The target is a bacterial putative antibiotic biosynthesis monooxygenase.

Target sequence: MIVMIVVRITLNVRAEKQMELLQTLLSLIEPVKKEKGCKSYAIFCDIKDKNSFCIMEEWTTQKDLNRHLKSLRFGVLLGTKPLLQKPPIVRIHTKAGVQGMAAVEEARAQGGE

Starting nanobody, numbered sequentially rather than by an antibody scheme: DVQLVESGGGLVQAGGSLGLSCAASGTISLILAMGWYRQAPGKQREMVATSFIGGYTEYADSAKGRFTISRDNAKNTVYLQMNSLKPEDTAVYYCNYLVLLADRTAKEYWGQGTQVTVSS

Predicted structure:
């Protein structure tokens, strides 16, 4: 049975930075889709709040997700923090439960081992 | 296409300082990230410092407090100021750019590397 991991990332952009955030996120779609273990990568905008974006990701294994979380491309996503009204909200759903931004920070601090 | 030119490597005594630079040329729409990686003999290449488009920076634990990454967007150039150098900093240093090209694809580019040697 294949374990699927779902990542939801919520980004609330400052109104004057909406286009800059959108251009940055669009640049990530094809590269992330090509990463090993990426089942899907999609970007959504709230119909009622044009400053609210959501990224939905699906990954086959924890190992593949961890590689993604350490990647330069995920760092670009984190680099959008100055464009946001508040810090990004990350939810990682696995069989074991739900993790947040702390799991991202721990993965990136561990290095390549 | 994009080309990277690194400079500033060399031999320094332990405790000394060294500045690296890496300039990008070619057709560039936007630079999403600029960074420095290093590889010592017998070890895997590791990130040293990265500067992201929004001004966010990350440093390896081994570099925090000693190394400073900076960028000049007008010149498409990234710098690494390395202070309080130790023999374990000896490695080939590579610059790495993540670039958004005119066709809206994002591509990584690597420099050829510059040797940094820190003598005890």
């Amino acid at each position: 049975m294949i374990v699927m991991i779902v990542v939801r990332i919520t980004l609330n952009v400052r109104a004057e930075k909406q286009m800059e955030l959108l251009q940055t996120l669009l640049s990530l779609i094809e590269p992330v889709k090509k990463e090993k273990g990426c089942k899907s990568y999609a970007i959504f905008c709230d119909i009622k709040d044009k400053n609210s974006f959501c990224i939905m990701e699906e990954w086959t294994t924890q190992k593949d997700l961890n590689r993604h979380l350490k990647s330069l491309r995920f760092g670009v996503l984190l680099g959008t923090k100055p464009l946001l009204q508040k810090p990004p909200i990350v939810r990682i759903h696995t069989k074991a439960g739900v993790q947040g931004m702390a799991a991202v920070e721990e993965a990136r601090a561990q290095g390549g081992e | 296409d994009v080309q990277l030119v690194e400079s500033g490597g060399g031999l320094v005594q332990a405790g000394g300082s060294l500045g690296l630079s890496c300039a990008a040329s070619g057709t560039i729409s936007l630079i999403l990230a600029m960074g420095w990686y290093r590889q010592a003999p017998g070890k895997q290449r590791e990130m040293v410092a990265t500067s992201f488009i929004g001004g966010y920076t990350e440093y390896a634990d081994s570099a925090k407090g000693r190394f400073t990454i900076s960028r000049d967007n007008a010149k498409n150039t990234v710098y690494l100021q390395m202070n309080s150098l130790k023999p374990e900093d000896t490695a080939v240093y590579y610059c790495n750019y993540l670039v958004l090209l005119a066709d809206r694809t994002a591509k990584e580019y690597w420099g050829q590397g510059t040797q940094v040697t820190v003598s005890s």

All structures and outcomes described here were computed from models of the binding interface, and none was measured.

## Mutant 1: F52→N

F52→N lowered predicted affinity relative to the starting nanobody, which remained the reference. In CDR2, F52 had rested against the target's helical residues L72, G75 and V76. With asparagine there, the binder could not be placed reliably. A small polar amide was probably a poor substitute for a ring covering this nonpolar patch.

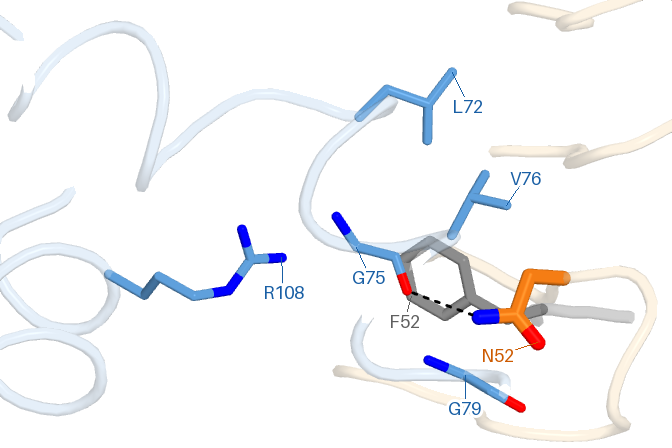
F52→N beside target L72, G75 and V76, with the old side chain in gray, the new one in orange and target residues in blue. Dashes in these pictures mark polar contacts in a single prediction; only those that persist from model to model count as bonds in the text.

## Mutant 2: G54→F

Predicted affinity was much higher with G54→F, and this mutant became the reference. The CDR2 glycine had only grazed target G79 and P82, whereas phenylalanine lay against T24, T80, P82 and L83. The ring apparently filled a largely nonpolar space between two helical segments, burying surface that glycine could not reach.

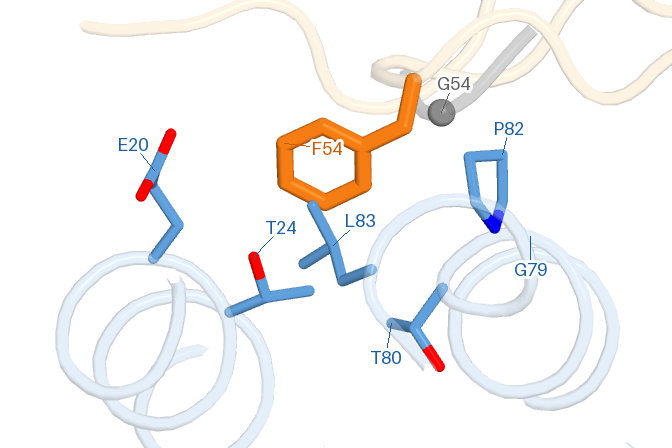
G54→F among target T24, G79, T80, P82 and L83.

## Mutant 3: L30→R

L30→R raised predicted affinity and was carried forward alongside F54. The CDR1 leucine had made no consistent contact, and arginine just reached target E20, while binder A33 lost its contact with target L72. Attraction between opposite charges may have helped, but no salt bridge appeared, and the contacts explain little of the gain.

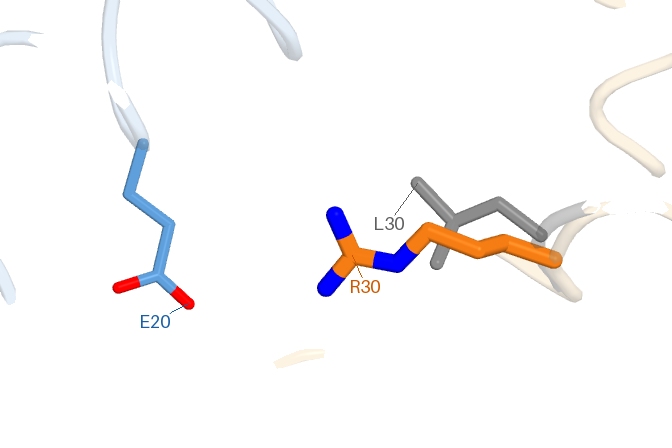
L30→R and target E20.

## Mutant 4: F54→H + E58→R + L98→Y

Together, F54→H + E58→R + L98→Y gave much lower predicted affinity and were dropped. H54 hydrogen-bonded to target E20 and T24 but gave up P82. Binder E58 had formed a salt bridge with target R108; arginine instead paired with target E113 and bonded to the backbone of R108, bringing like charges close together. In CDR3, Y98 added target V76 to leucine's contacts with L72 and R73, while binder E108 lost a salt bridge to R73. A more polar residue 54, charge repulsion and the lost bridge could each have contributed.

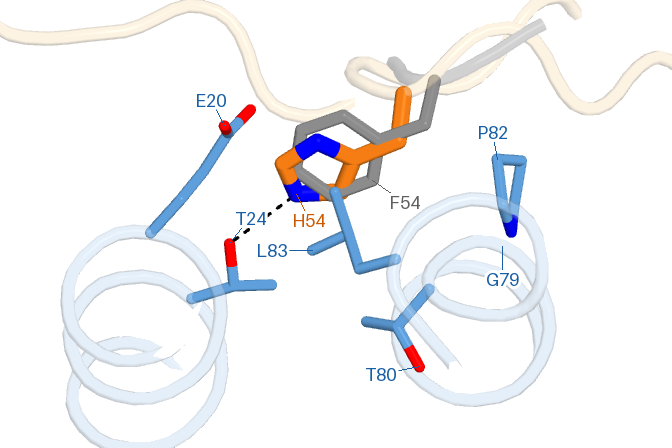
F54→H among target E20, T24, T80, P82 and L83.

## Mutant 5: A106→D

A106→D left predicted affinity about the same and was not kept. The CDR3 alanine had shared a backbone hydrogen bond with target S27. Aspartate instead contacted target P31 and formed a salt bridge with R73, while binder E108 lost its own bridge to R73 and binder L32 left target V76. One acidic partner seems to have replaced another for no net benefit.

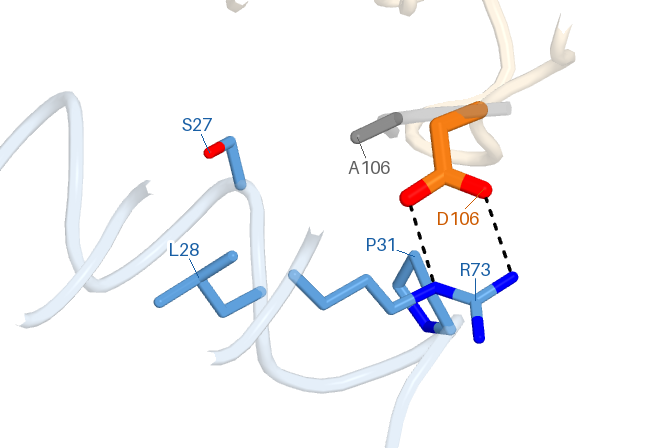
A106→D near target S27, P31 and R73.

## Mutant 6: R30→L + F52→Y + L98→F

With R30→L + F52→Y + L98→F, predicted affinity was higher, and all three substitutions entered the reference. The restored L30 met target Q23, where arginine had only brushed E20. Y52 kept the ring contacts with target L72, G75 and V76 and added a hydrogen bond to R108. F98 extended beyond target L72 and R73 to L28, P31 and V76.

Elsewhere, binder L32 gained target S27 and binder A33 regained L72, while F54 lost its contact with target E20. Broader packing and the new hydrogen bond plausibly helped, but no single substitution could be credited.

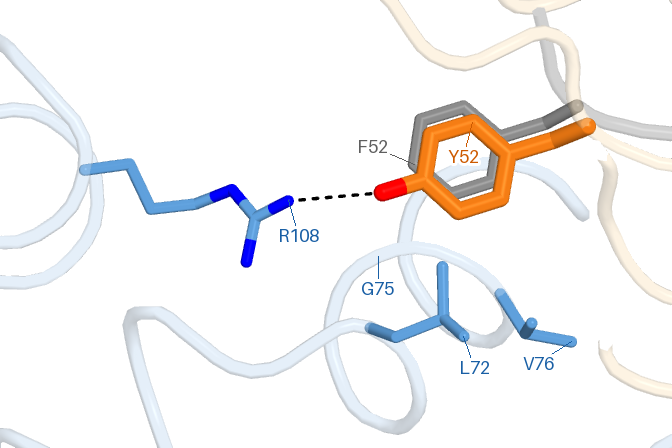
F52→Y beside target L72, G75, V76 and R108.

## Mutant 7: L32→T + F54→W + E108→I

Predicted affinity fell with L32→T + F54→W + E108→I, so the reference stood. L32 had leaned on target S27 and V76, but the shorter threonine scarcely reached V76. W54 retained target T80, P82 and L83, added E20 and hydrogen-bonded to T24. I108 stayed against target L72 but could not form glutamate's salt bridge with R73. Binder Y52 also gained target G79, and binder A33 lost L72. The losses at binder positions 32 and 108 offer a likely explanation, although a cost from the bulkier tryptophan could not be excluded.

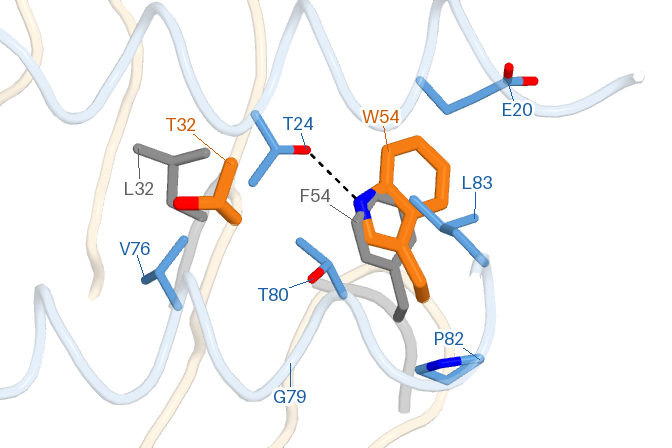
F54→W and L32→T with target E20, T24, V76, T80, P82 and L83.

## Mutant 8: E108→W

E108→W sharply lowered predicted affinity and was discarded. This CDR3 tryptophan touched target L72 and E113, but the salt bridge to R73 was gone. Binder L30, L32 and F98 also lost target Q23, S27 and L28, respectively. The large ring probably both removed a useful charge pair and disturbed the fit along the helix bearing those residues.

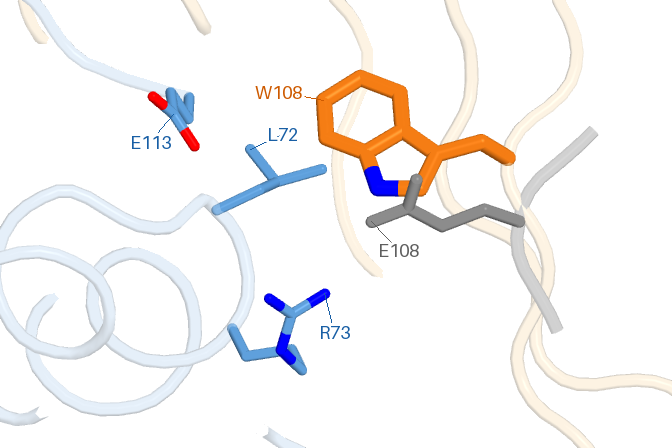
Binder E108→W near target L72, R73 and E113.

## Mutant 9: F98→W

The F98→W mutant had lower predicted affinity, and F98 stayed. Tryptophan reached the same target residues as phenylalanine: L28, P31, L72, R73 and V76. However, binder L32 lost V76, and binder E108 lost both its L72 contact and its R73 salt bridge. The extra bulk appeared to displace neighbouring side chains without reaching anything new.

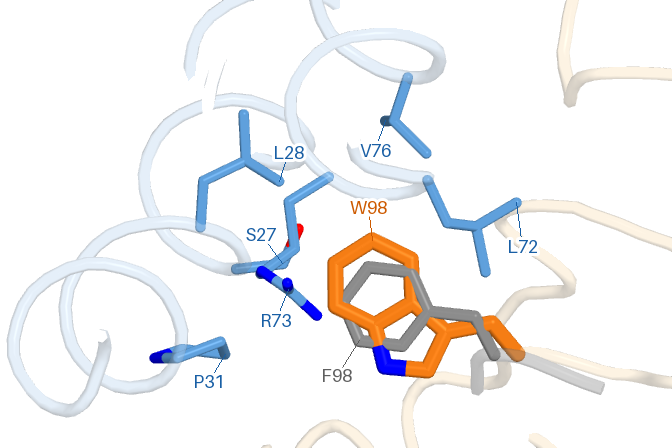
F98→W among target L28, P31, L72, R73 and V76.

## Mutant 10: A106→T

Predicted affinity was essentially unchanged by A106→T, so alanine was retained. Threonine kept the contact with target P31 and added S27. As with aspartate earlier, the position seemed to accept a modestly larger side chain without profiting from it.

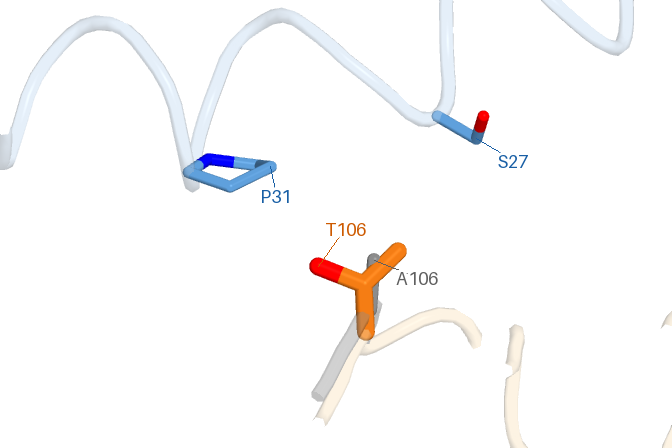
A106→T beside target S27 and P31.

## Mutant 11: Y52→F

The reversion Y52→F made little difference to predicted affinity, and the reference kept tyrosine. Phenylalanine still covered target L72, G75 and V76, although the hydrogen bond to R108 disappeared and binder F98 lost target P31. Taken with the asparagine result, this suggested that the ring mattered much more than its hydroxyl.

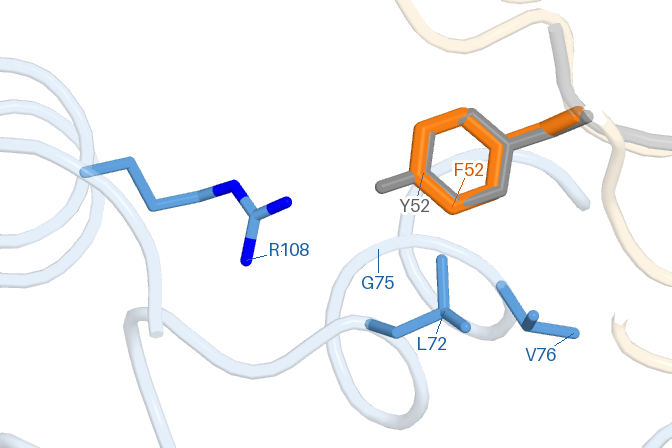
Y52→F with target L72, G75, V76 and R108.

## Mutant 12: Y52→V + F54→H + Y56→M

Y52→V + F54→H + Y56→M produced a large drop in predicted affinity and was not carried forward. V52 kept target G75 and V76 but lost L72 and the bond to R108. H54 hydrogen-bonded to target E20 and retained L83, giving up T24, T80 and P82. M56 preserved tyrosine's contacts with target L78 and G79.

Binder L30 and L32 lost their contacts, while in the framework Y37 bonded to the backbone of target K70 and L72, and E46 met target G111. Thinner nonpolar packing by CDR2 may have let the binder shift. Histidine at 54 had again accompanied a large loss, though it was never tested alone.

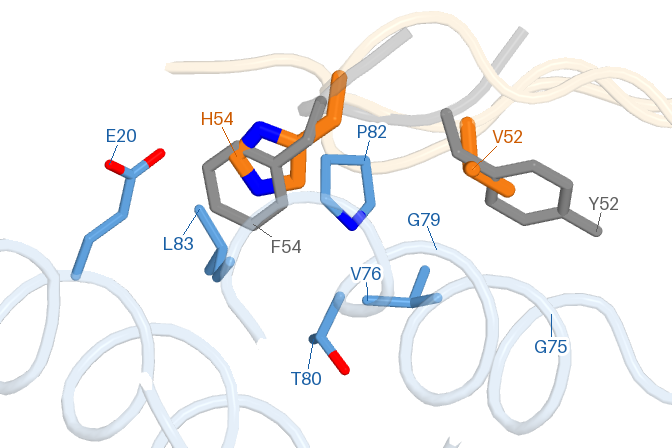
F54→H and Y52→V with target E20, G75, V76, T80, P82 and L83.

## Mutant 13: A33→E + Y52→F + F54→G

Predicted affinity was far lower for A33→E + Y52→F + F54→G, leaving the reference in place. No reliable binding arrangement emerged, so new contacts could not be assigned. Y52→F alone had been tolerated, which pointed toward the other substitutions. Glycine removed the ring that had lain against target T24, T80, P82 and L83, and glutamate put a charge where the small CDR1 alanine had met nonpolar target L72.

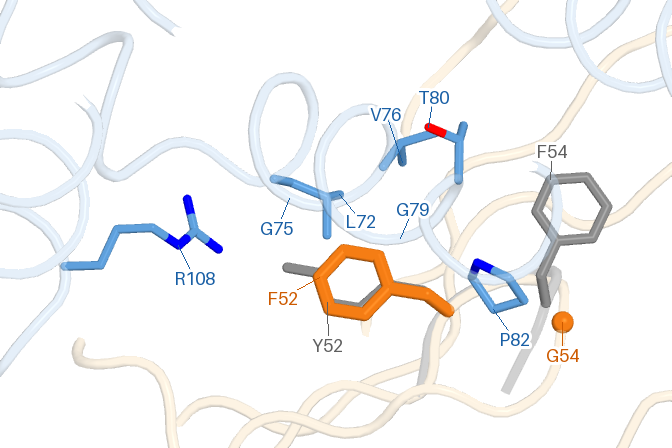
Y52→F and F54→G, laid onto the reference's pose, near target L72, V76, T80, P82 and R108.

## Mutant 14: F98→L

After F98→L, predicted affinity stayed about level, and phenylalanine was kept. Leucine held target L72, R73 and V76 but not L28 or P31. Binder L30, L32 and Y52 lost target Q23, S27 and L72, respectively, while binder Q44, Y52 and Y56 gained G112, G79 and P82. These shifts may have offset one another. Neither this reversion nor Y52→F erased the gain of mutant 6, so its source remained unresolved.

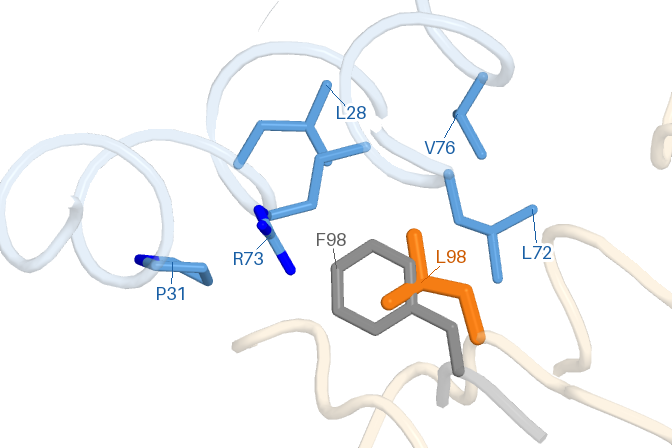
F98→L among target L28, P31, L72, R73 and V76.

## Mutant 15: L30→I + N96→V + A106→R

L30→I + N96→V + A106→R reduced predicted affinity and was set aside. I30 lost leucine's contact with target Q23, V96 settled against target L72, which asparagine had only skimmed, and R106 touched target S27 instead of P31. Binder L32 lost S27, binder Y52 exchanged L72 for G79, and framework R45 and E46 reached target G112 and G111. The new contacts apparently did not repay those lost on the helices, but no substitution was isolated as the cause.

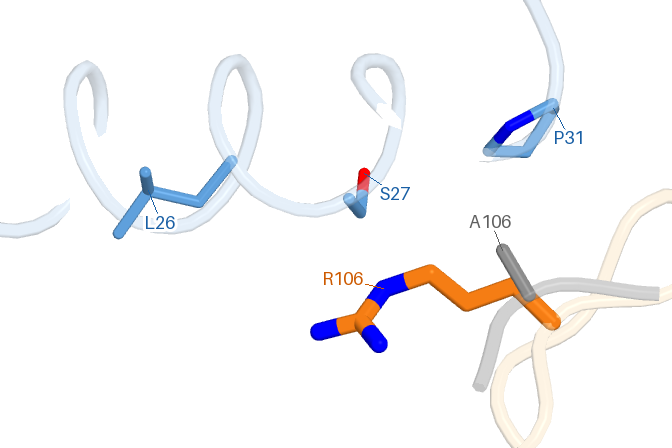
A106→R near target L26, S27 and P31.

## Mutant 16: Y56→H

Y56→H yielded predicted affinity similar to that of the reference and was not adopted. Histidine kept target G79 but lost L78, and binder F98 lost target P31. The L78 contact therefore seemed dispensable at this CDR2 position.

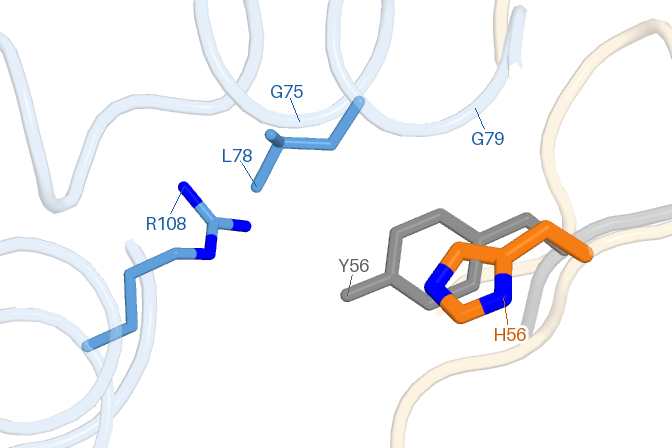
Y56→H beside target G75, L78, G79 and R108.

## The resulting design and the target's preferences

Mutant 6 was the best design overall, with a confidently modelled interface and much higher predicted affinity than the starting nanobody. Its net substitutions were F52→Y + G54→F + L98→F, since position 30 had returned to leucine.

Final sequence: DVQLVESGGGLVQAGGSLGLSCAASGTISLILAMGWYRQAPGKQREMVATSYIFGYTEYADSAKGRFTISRDNAKNTVYLQMNSLKPEDTAVYYCNYFVLLADRTAKEYWGQGTQVTVSS

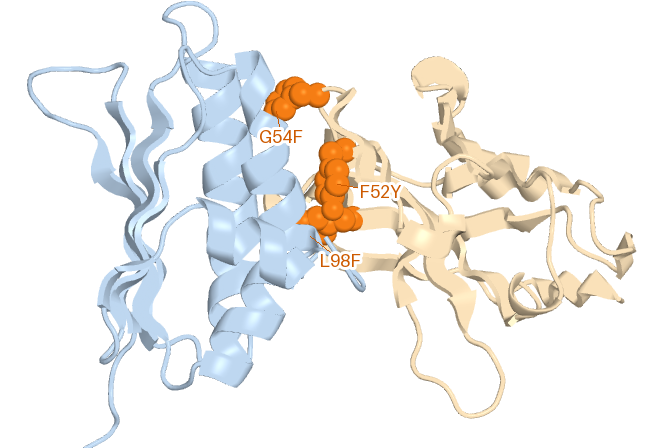
The final complex, with the target in pale blue, the binder in pale orange and side chains that differ from the start as orange spheres.

The predictions favored nonpolar coverage of the target's helices, supported by complementary charges. The clearest preference was for phenylalanine at binder position 54, against target T24, T80, P82 and L83. Position 52 did best with phenylalanine or tyrosine over target L72, G75 and V76, and position 98 with phenylalanine or leucine against target L72, R73 and V76. Binder L32 and A33 added nonpolar contacts beside these, though neither was varied alone.

The models also favored an acidic partner for target R73, supplied by binder E108: every mutant that broke this bridge without replacing it had lower predicted affinity. Binder E58 paired similarly with target R108, on thinner evidence. Position 106 tolerated alanine, threonine or aspartate, position 56 tolerated histidine, and position 30 showed no consistent preference.

The predictions argued against asparagine at 52, glycine at 54, and tryptophan at 98 or 108. Combined mutants also cast doubt on histidine at 54, a charge at 33 and arginine at 58. Added hydrogen bonds and framework contacts did not rescue designs that had given up the central packing or charge pairs.